Q: The target is the Spo0E like sporulation regulatory protein from Nitrobacteraceae.

Target sequence: MDRNLVLLNRNIARLRRDVRLQSCEIEQLIAADLDCTPAAQRLMRAQADLVLFIERRERLIAPAAHER

Starting nanobody binder, numbered sequentially along the chain: QVQLQESGGGLVQAGGSLRLSCTTSGFISSNEIKSWFRQAPGEEREFVGAIMANGGTTDYADSVEGRFTISRDNAKNTFYLQMNSLKTEDTAVYYCARQLNLLSSRRGYEDFGVWGQGTQVTVSS

A: Every structure and change in binding discussed here is a computed prediction rather than a measurement.

Q: What's the binding verdict on the first trial, I33M with L102S?

A: Unfavorable: weaker predicted binding. Binder I33, in CDR1, rests against target L43, M44 and Q47, while L102, in CDR3, meets target V19. The edited binder cannot be placed reliably, so there are no new contacts to explain the loss.

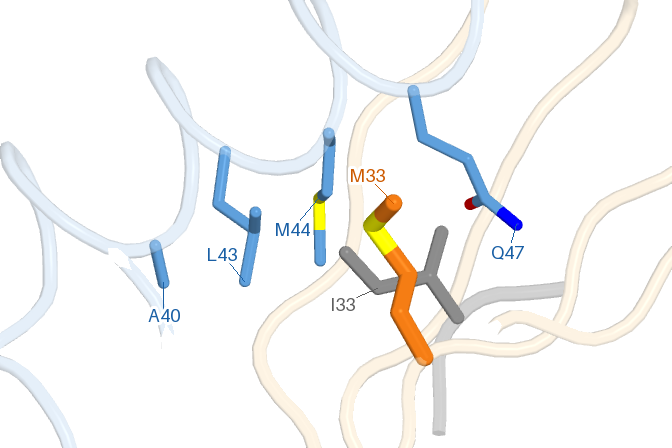
I33M is shown with the old side chain gray, the new one orange, and target A40, L43, M44 and Q47 blue. These views use one predicted model apiece and draw its polar contacts as dashes; the text counts only contacts that most of the models share.

Q: Do Q99F and G113F push affinity up or down?

A: Up, and the predicted gain is large. In CDR3, F99 keeps the contact with target Q47 and adds V19. F113 reaches target Q47, L50 and V51, where glycine has no steady contact. The rings plausibly help by covering nonpolar helix surface. Both edits enter the parent sequence, on which subsequent edits build.

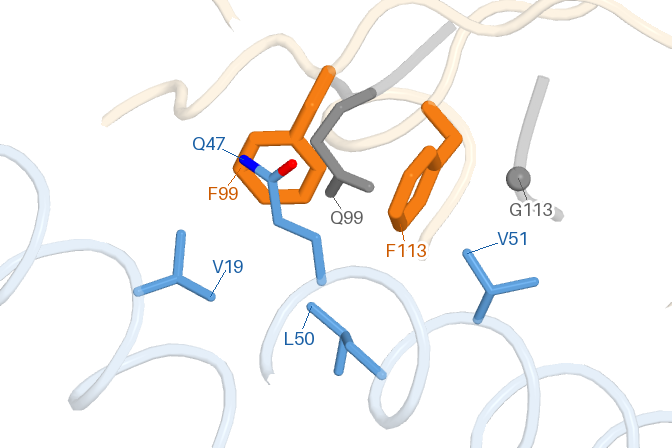
Q99F and G113F appear with target V19, Q47, L50 and V51.

Q: True or false: relative to the parent sequence, N54I with S105P favors binding.

A: False; the pair is predicted to disfavor it. N54, in CDR2, lies against target I30, which isoleucine only grazes. Binder position 105 has no steady contact either way, though proline might restrict CDR3's shape.

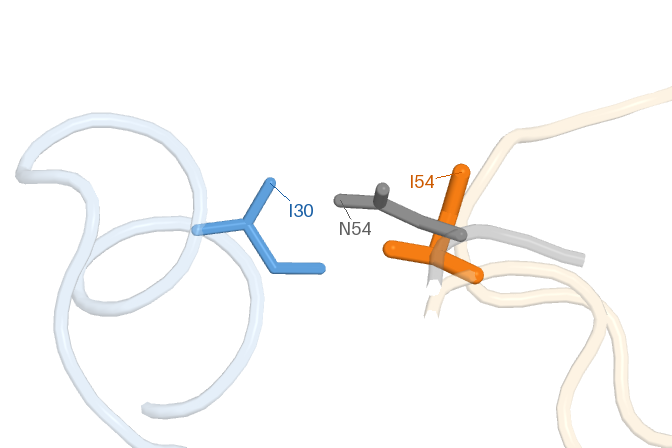
N54I appears with target I30.

Q: Evaluate I33Y with Y109F: better binder, worse or equivalent?

A: A far worse binder, as modelled. Y33 keeps target M44 and Q47 but loses L43, suggesting that the ring fits poorly. In CDR3, F109 gives up tyrosine's faint contacts with target R16 and I54.

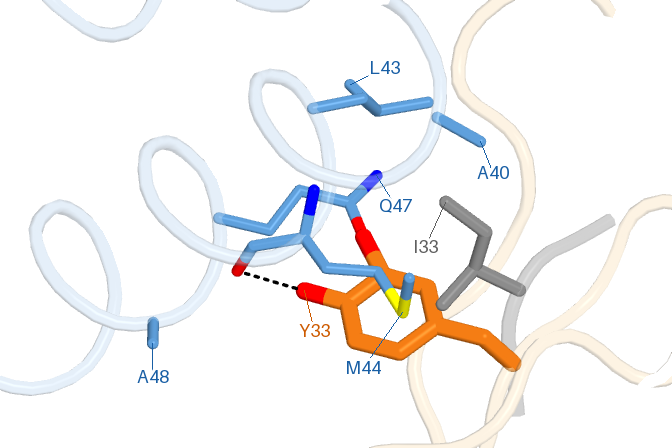
I33Y appears with target L43, M44 and Q47.

Q: Do M52L and F113L cost us anything?

A: Yes, predicted binding drops. M52, in CDR2, sits against target I26 and A40, whereas leucine merely brushes C36, A40 and M44. L113 holds target V51 but loses Q47 and L50. Both replacements seem to cover less surface.

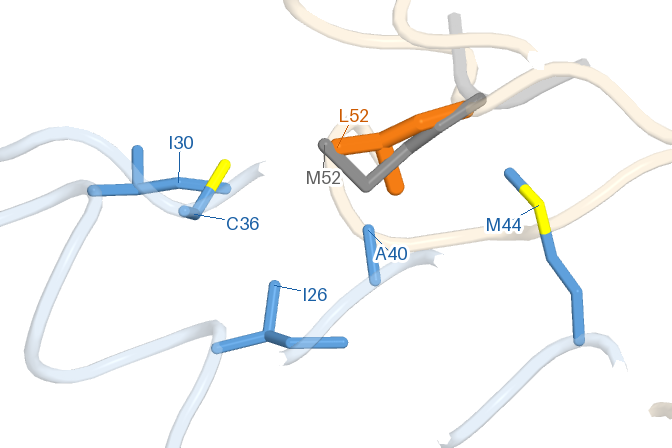
M52L appears with target I26, C36, A40 and M44.

Q: What's the verdict on L103S with D111Q?

A: Favorable: stronger predicted binding. In CDR3, S103 gives up leucine's contact with target R20. Q111, replacing an aspartate with no steady partner, lies against target R16 and hydrogen-bonds to it, including to its backbone. An amide can both donate and accept hydrogen bonds, which may explain the gain, though neither edit is tested alone. Both join the parent sequence.

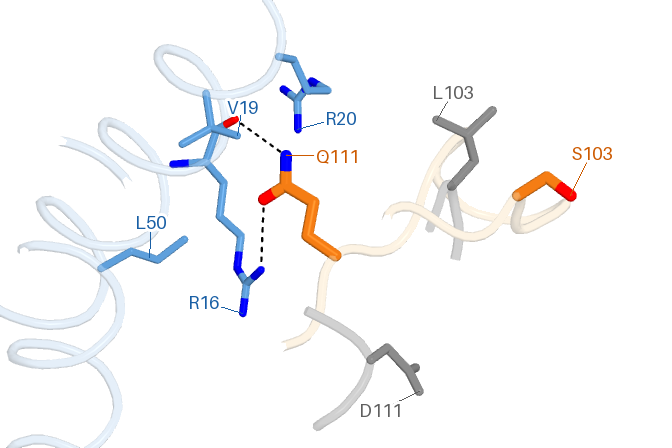
D111Q and L103S appear with target R16 and R20, the old binder overlaid on the new pose.

Q: Which way do M52F and Q111W move affinity?

A: Sharply down, in the prediction. F52 keeps methionine's contacts with target I26 and A40. W111 trades the bonds to target R16 for contact with V19 and a hydrogen bond to S23, apparently a poor exchange. Binder framework residues E44 and F47 also lose contacts.

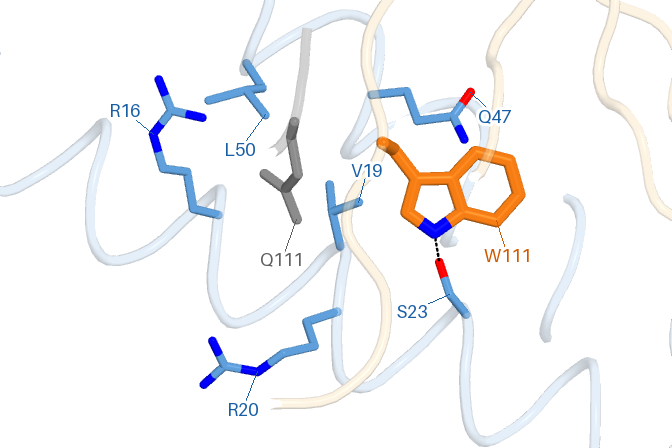
Q111W appears with target R16, V19 and S23.

Q: True or false: F99W with F113Y favors binding.

A: False; binding is expected to weaken. W99 keeps target V19 and Q47 and adds L50, while Y113 loses L50. Binder Q111 also loses part of its hold on target R16, so the larger side chains may unsettle the loop.

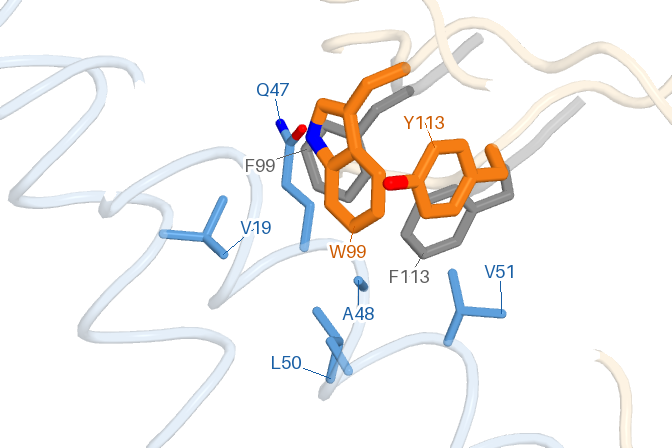
F99W and F113Y appear with target V19, Q47, L50 and V51.

Q: Is the binder better, worse or equivalent with I33V and T57V?

A: About equivalent in predicted binding. V33 keeps target L43, M44 and Q47. V57, in CDR2, keeps target T37 and A40 and adds M44. Valine branches near the backbone like both residues it replaces, which may preserve the fit. The parent sequence stays unchanged.

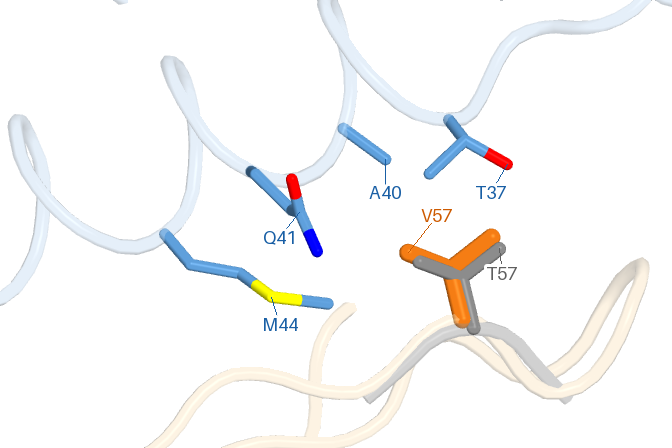
T57V appears with target T37, A40, Q41 and M44.

Q: Is there a cost to S103I with Q111D?

A: Yes, computed binding falls. I103 only skims target R20, where serine has no steady contact. D111 forms a salt bridge with target R16 in place of glutamine's hydrogen bonds and close packing, suggesting that charge pairing is an incomplete substitute.

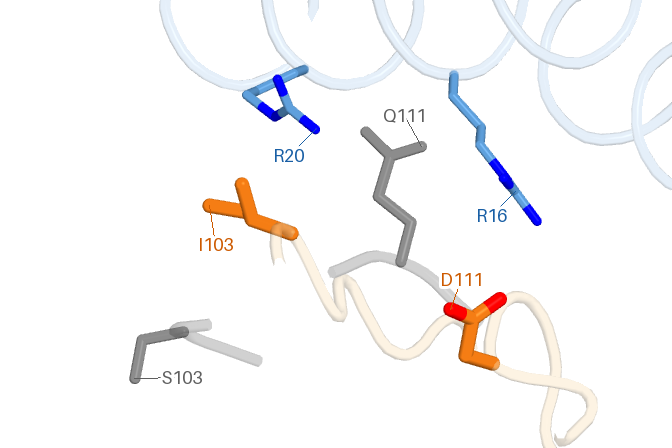
Q111D and S103I appear with target R16 and R20, the old binder overlaid on the new pose.

Q: What's the verdict on the trial of I33L with F99N?

A: Unfavorable: much weaker predicted binding. L33 meets the same target residues as isoleucine. N99 hydrogen-bonds to target Q47 but loses V19, while binder F113 loses target L50 and Q111 loses a bond to the target backbone. The ring at 99 may support its neighbors as well as cover the target.

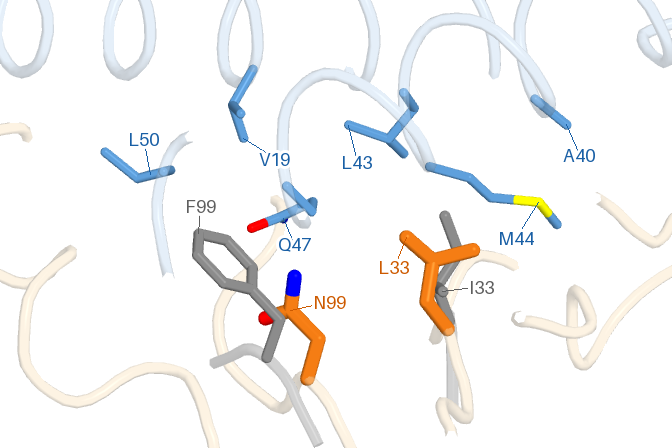
I33L and F99N appear with target V19, L43, M44 and Q47.

Q: Do Q111D and F113G send affinity up or down?

A: Far down, as computed. D111 again replaces glutamine's hydrogen bonds to target R16 with a salt bridge. Glycine at 113 abandons target Q47, L50 and V51, and binder F99 shifts from target V19 to V51. Lost nonpolar packing probably contributes.

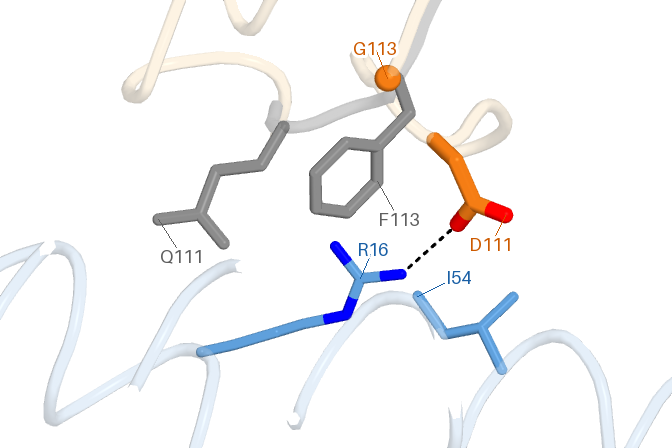
Q111D and F113G appear with target R16 and I54, the old binder overlaid on the new pose.

Q: True or false: Q111I with F113R improves on the parent sequence.

A: False; predicted binding is much weaker. I111, whose side chain cannot hydrogen-bond, leaves target R16 for L50. R113 keeps target V51 and forms a salt bridge with E58, but loses Q47 and L50. The new contacts apparently cannot replace the old.

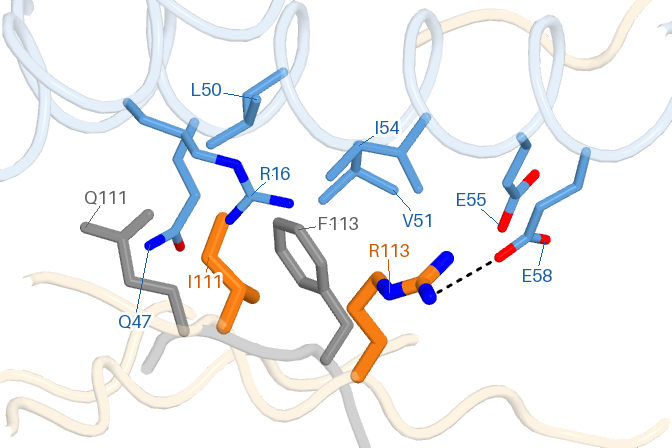
Q111I and F113R appear with target R16, L50, V51 and E58.

Q: Evaluate N54T with F113L: better, worse or equivalent?

A: Far worse, by prediction. T54 loses target I30, and L113 again retains only target V51. Binder framework residues E44 and R45 also lose packing, so the damage may extend beyond the edited sites.

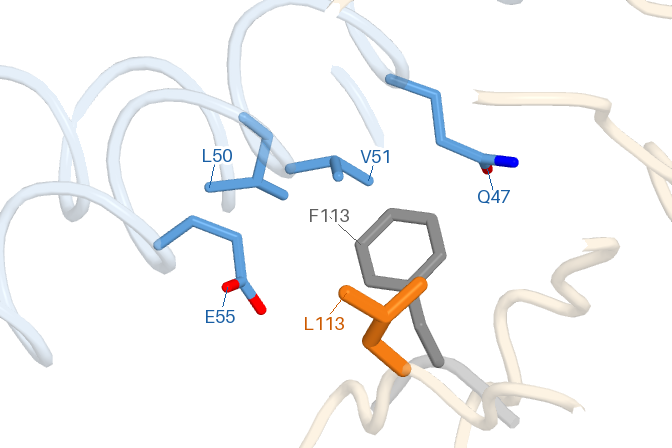
F113L appears with target Q47, L50, V51 and E55.

Q: Do Q111Y and F113Y cost any binding?

A: Yes, modelled binding declines. Y111 lets go of target R16 and finds no steady partner. Y113 keeps target V51 but loses Q47 and L50. Both trials with tyrosine at 113 lose L50 contact there, hinting that the hydroxyl alters how the ring sits.

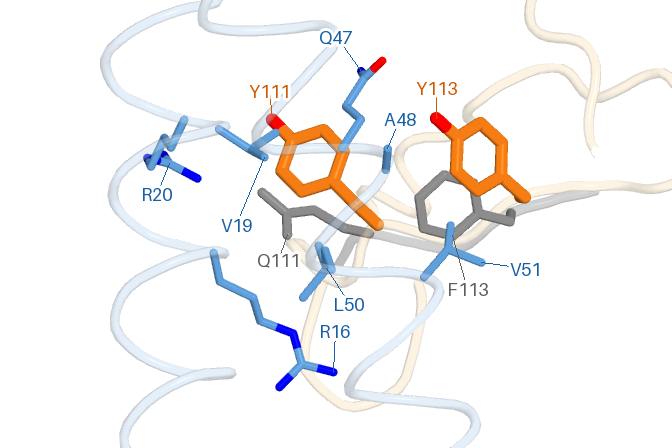
Q111Y and F113Y appear with target R16, Q47, L50 and V51.

Q: What's the binding verdict on D59Q with Q111D?

A: Unfavorable: binding is predicted to weaken. D59, in CDR2, touches target Q41 and forms a salt bridge with target R45, whereas neutral glutamine only brushes those residues and M44. D111 has no steady contact this time, so two polar attachments disappear together.

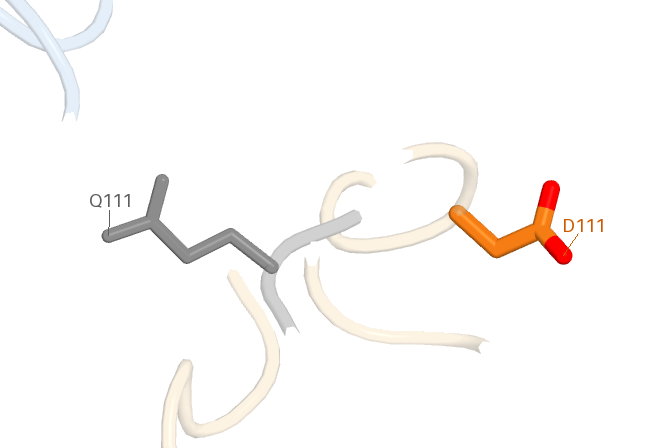
Q111D is shown with the old binder overlaid on the new pose and no target residue near enough to draw.

Q: Do A50S and I51L push affinity up or down?

A: Down, by a large predicted margin. Before and after, CDR2 position 50 rests on target M44 and position 51 hardly reaches it, so the local contacts don't explain this. Binder E44 loses packing against target L52, R56 and R59, which may reflect a shifted pose.

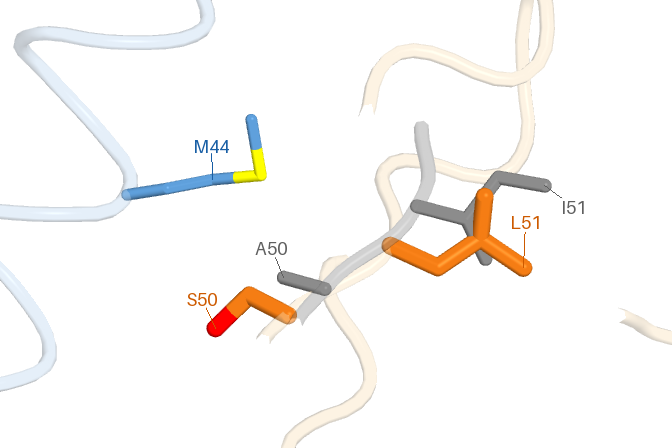
A50S and I51L appear with target M44.

Q: Which design comes out best overall?

A: The one carrying Q99F, L103S, D111Q and G113F. It is predicted to bind far better than the start, and its interface is modelled with confidence.

Final sequence: QVQLQESGGGLVQAGGSLRLSCTTSGFISSNEIKSWFRQAPGEEREFVGAIMANGGTTDYADSVEGRFTISRDNAKNTFYLQMNSLKTEDTAVYYCARFLNLSSSRRGYEQFFVWGQGTQVTVSS

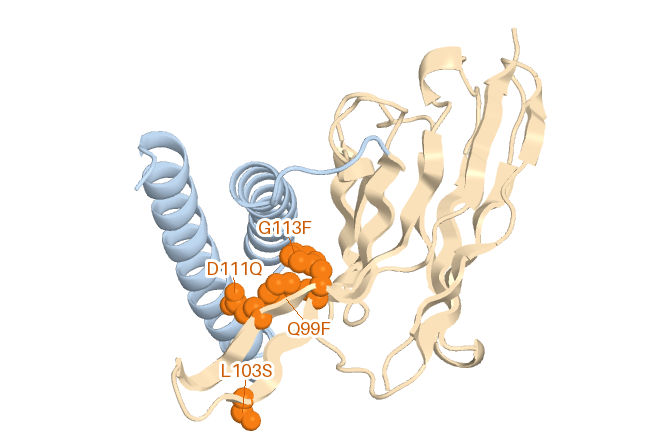
The final complex shows the target in pale blue and the binder in pale orange, with side chains that differ from the start as orange spheres.

Q: What does this target want from a binder?

A: The predictions favor phenylalanines at binder positions 99 and 113, covering target V19, Q47, L50 and V51, and glutamine at 111, hydrogen-bonding to target R16. Around these, they favor a compact branched residue at 33 against target L43, M44 and Q47, methionine at 52 against target I26 and A40, and asparagine at 54 beside target I30. Salt bridges join binder D59 to target R45, binder E44 to target R56 and R59, and binder R45 to target E55, though those framework positions are never edited.

The predictions discourage removing or enlarging the two rings, putting an acidic or hydrophobic residue at 111, and changing A50 and I51 together. A new salt bridge or hydrogen bond offers no assurance when existing packing is lost. Because every trial pairs two edits, these preferences are inferences, best supported at 111 and 113, where several different replacements point the same way.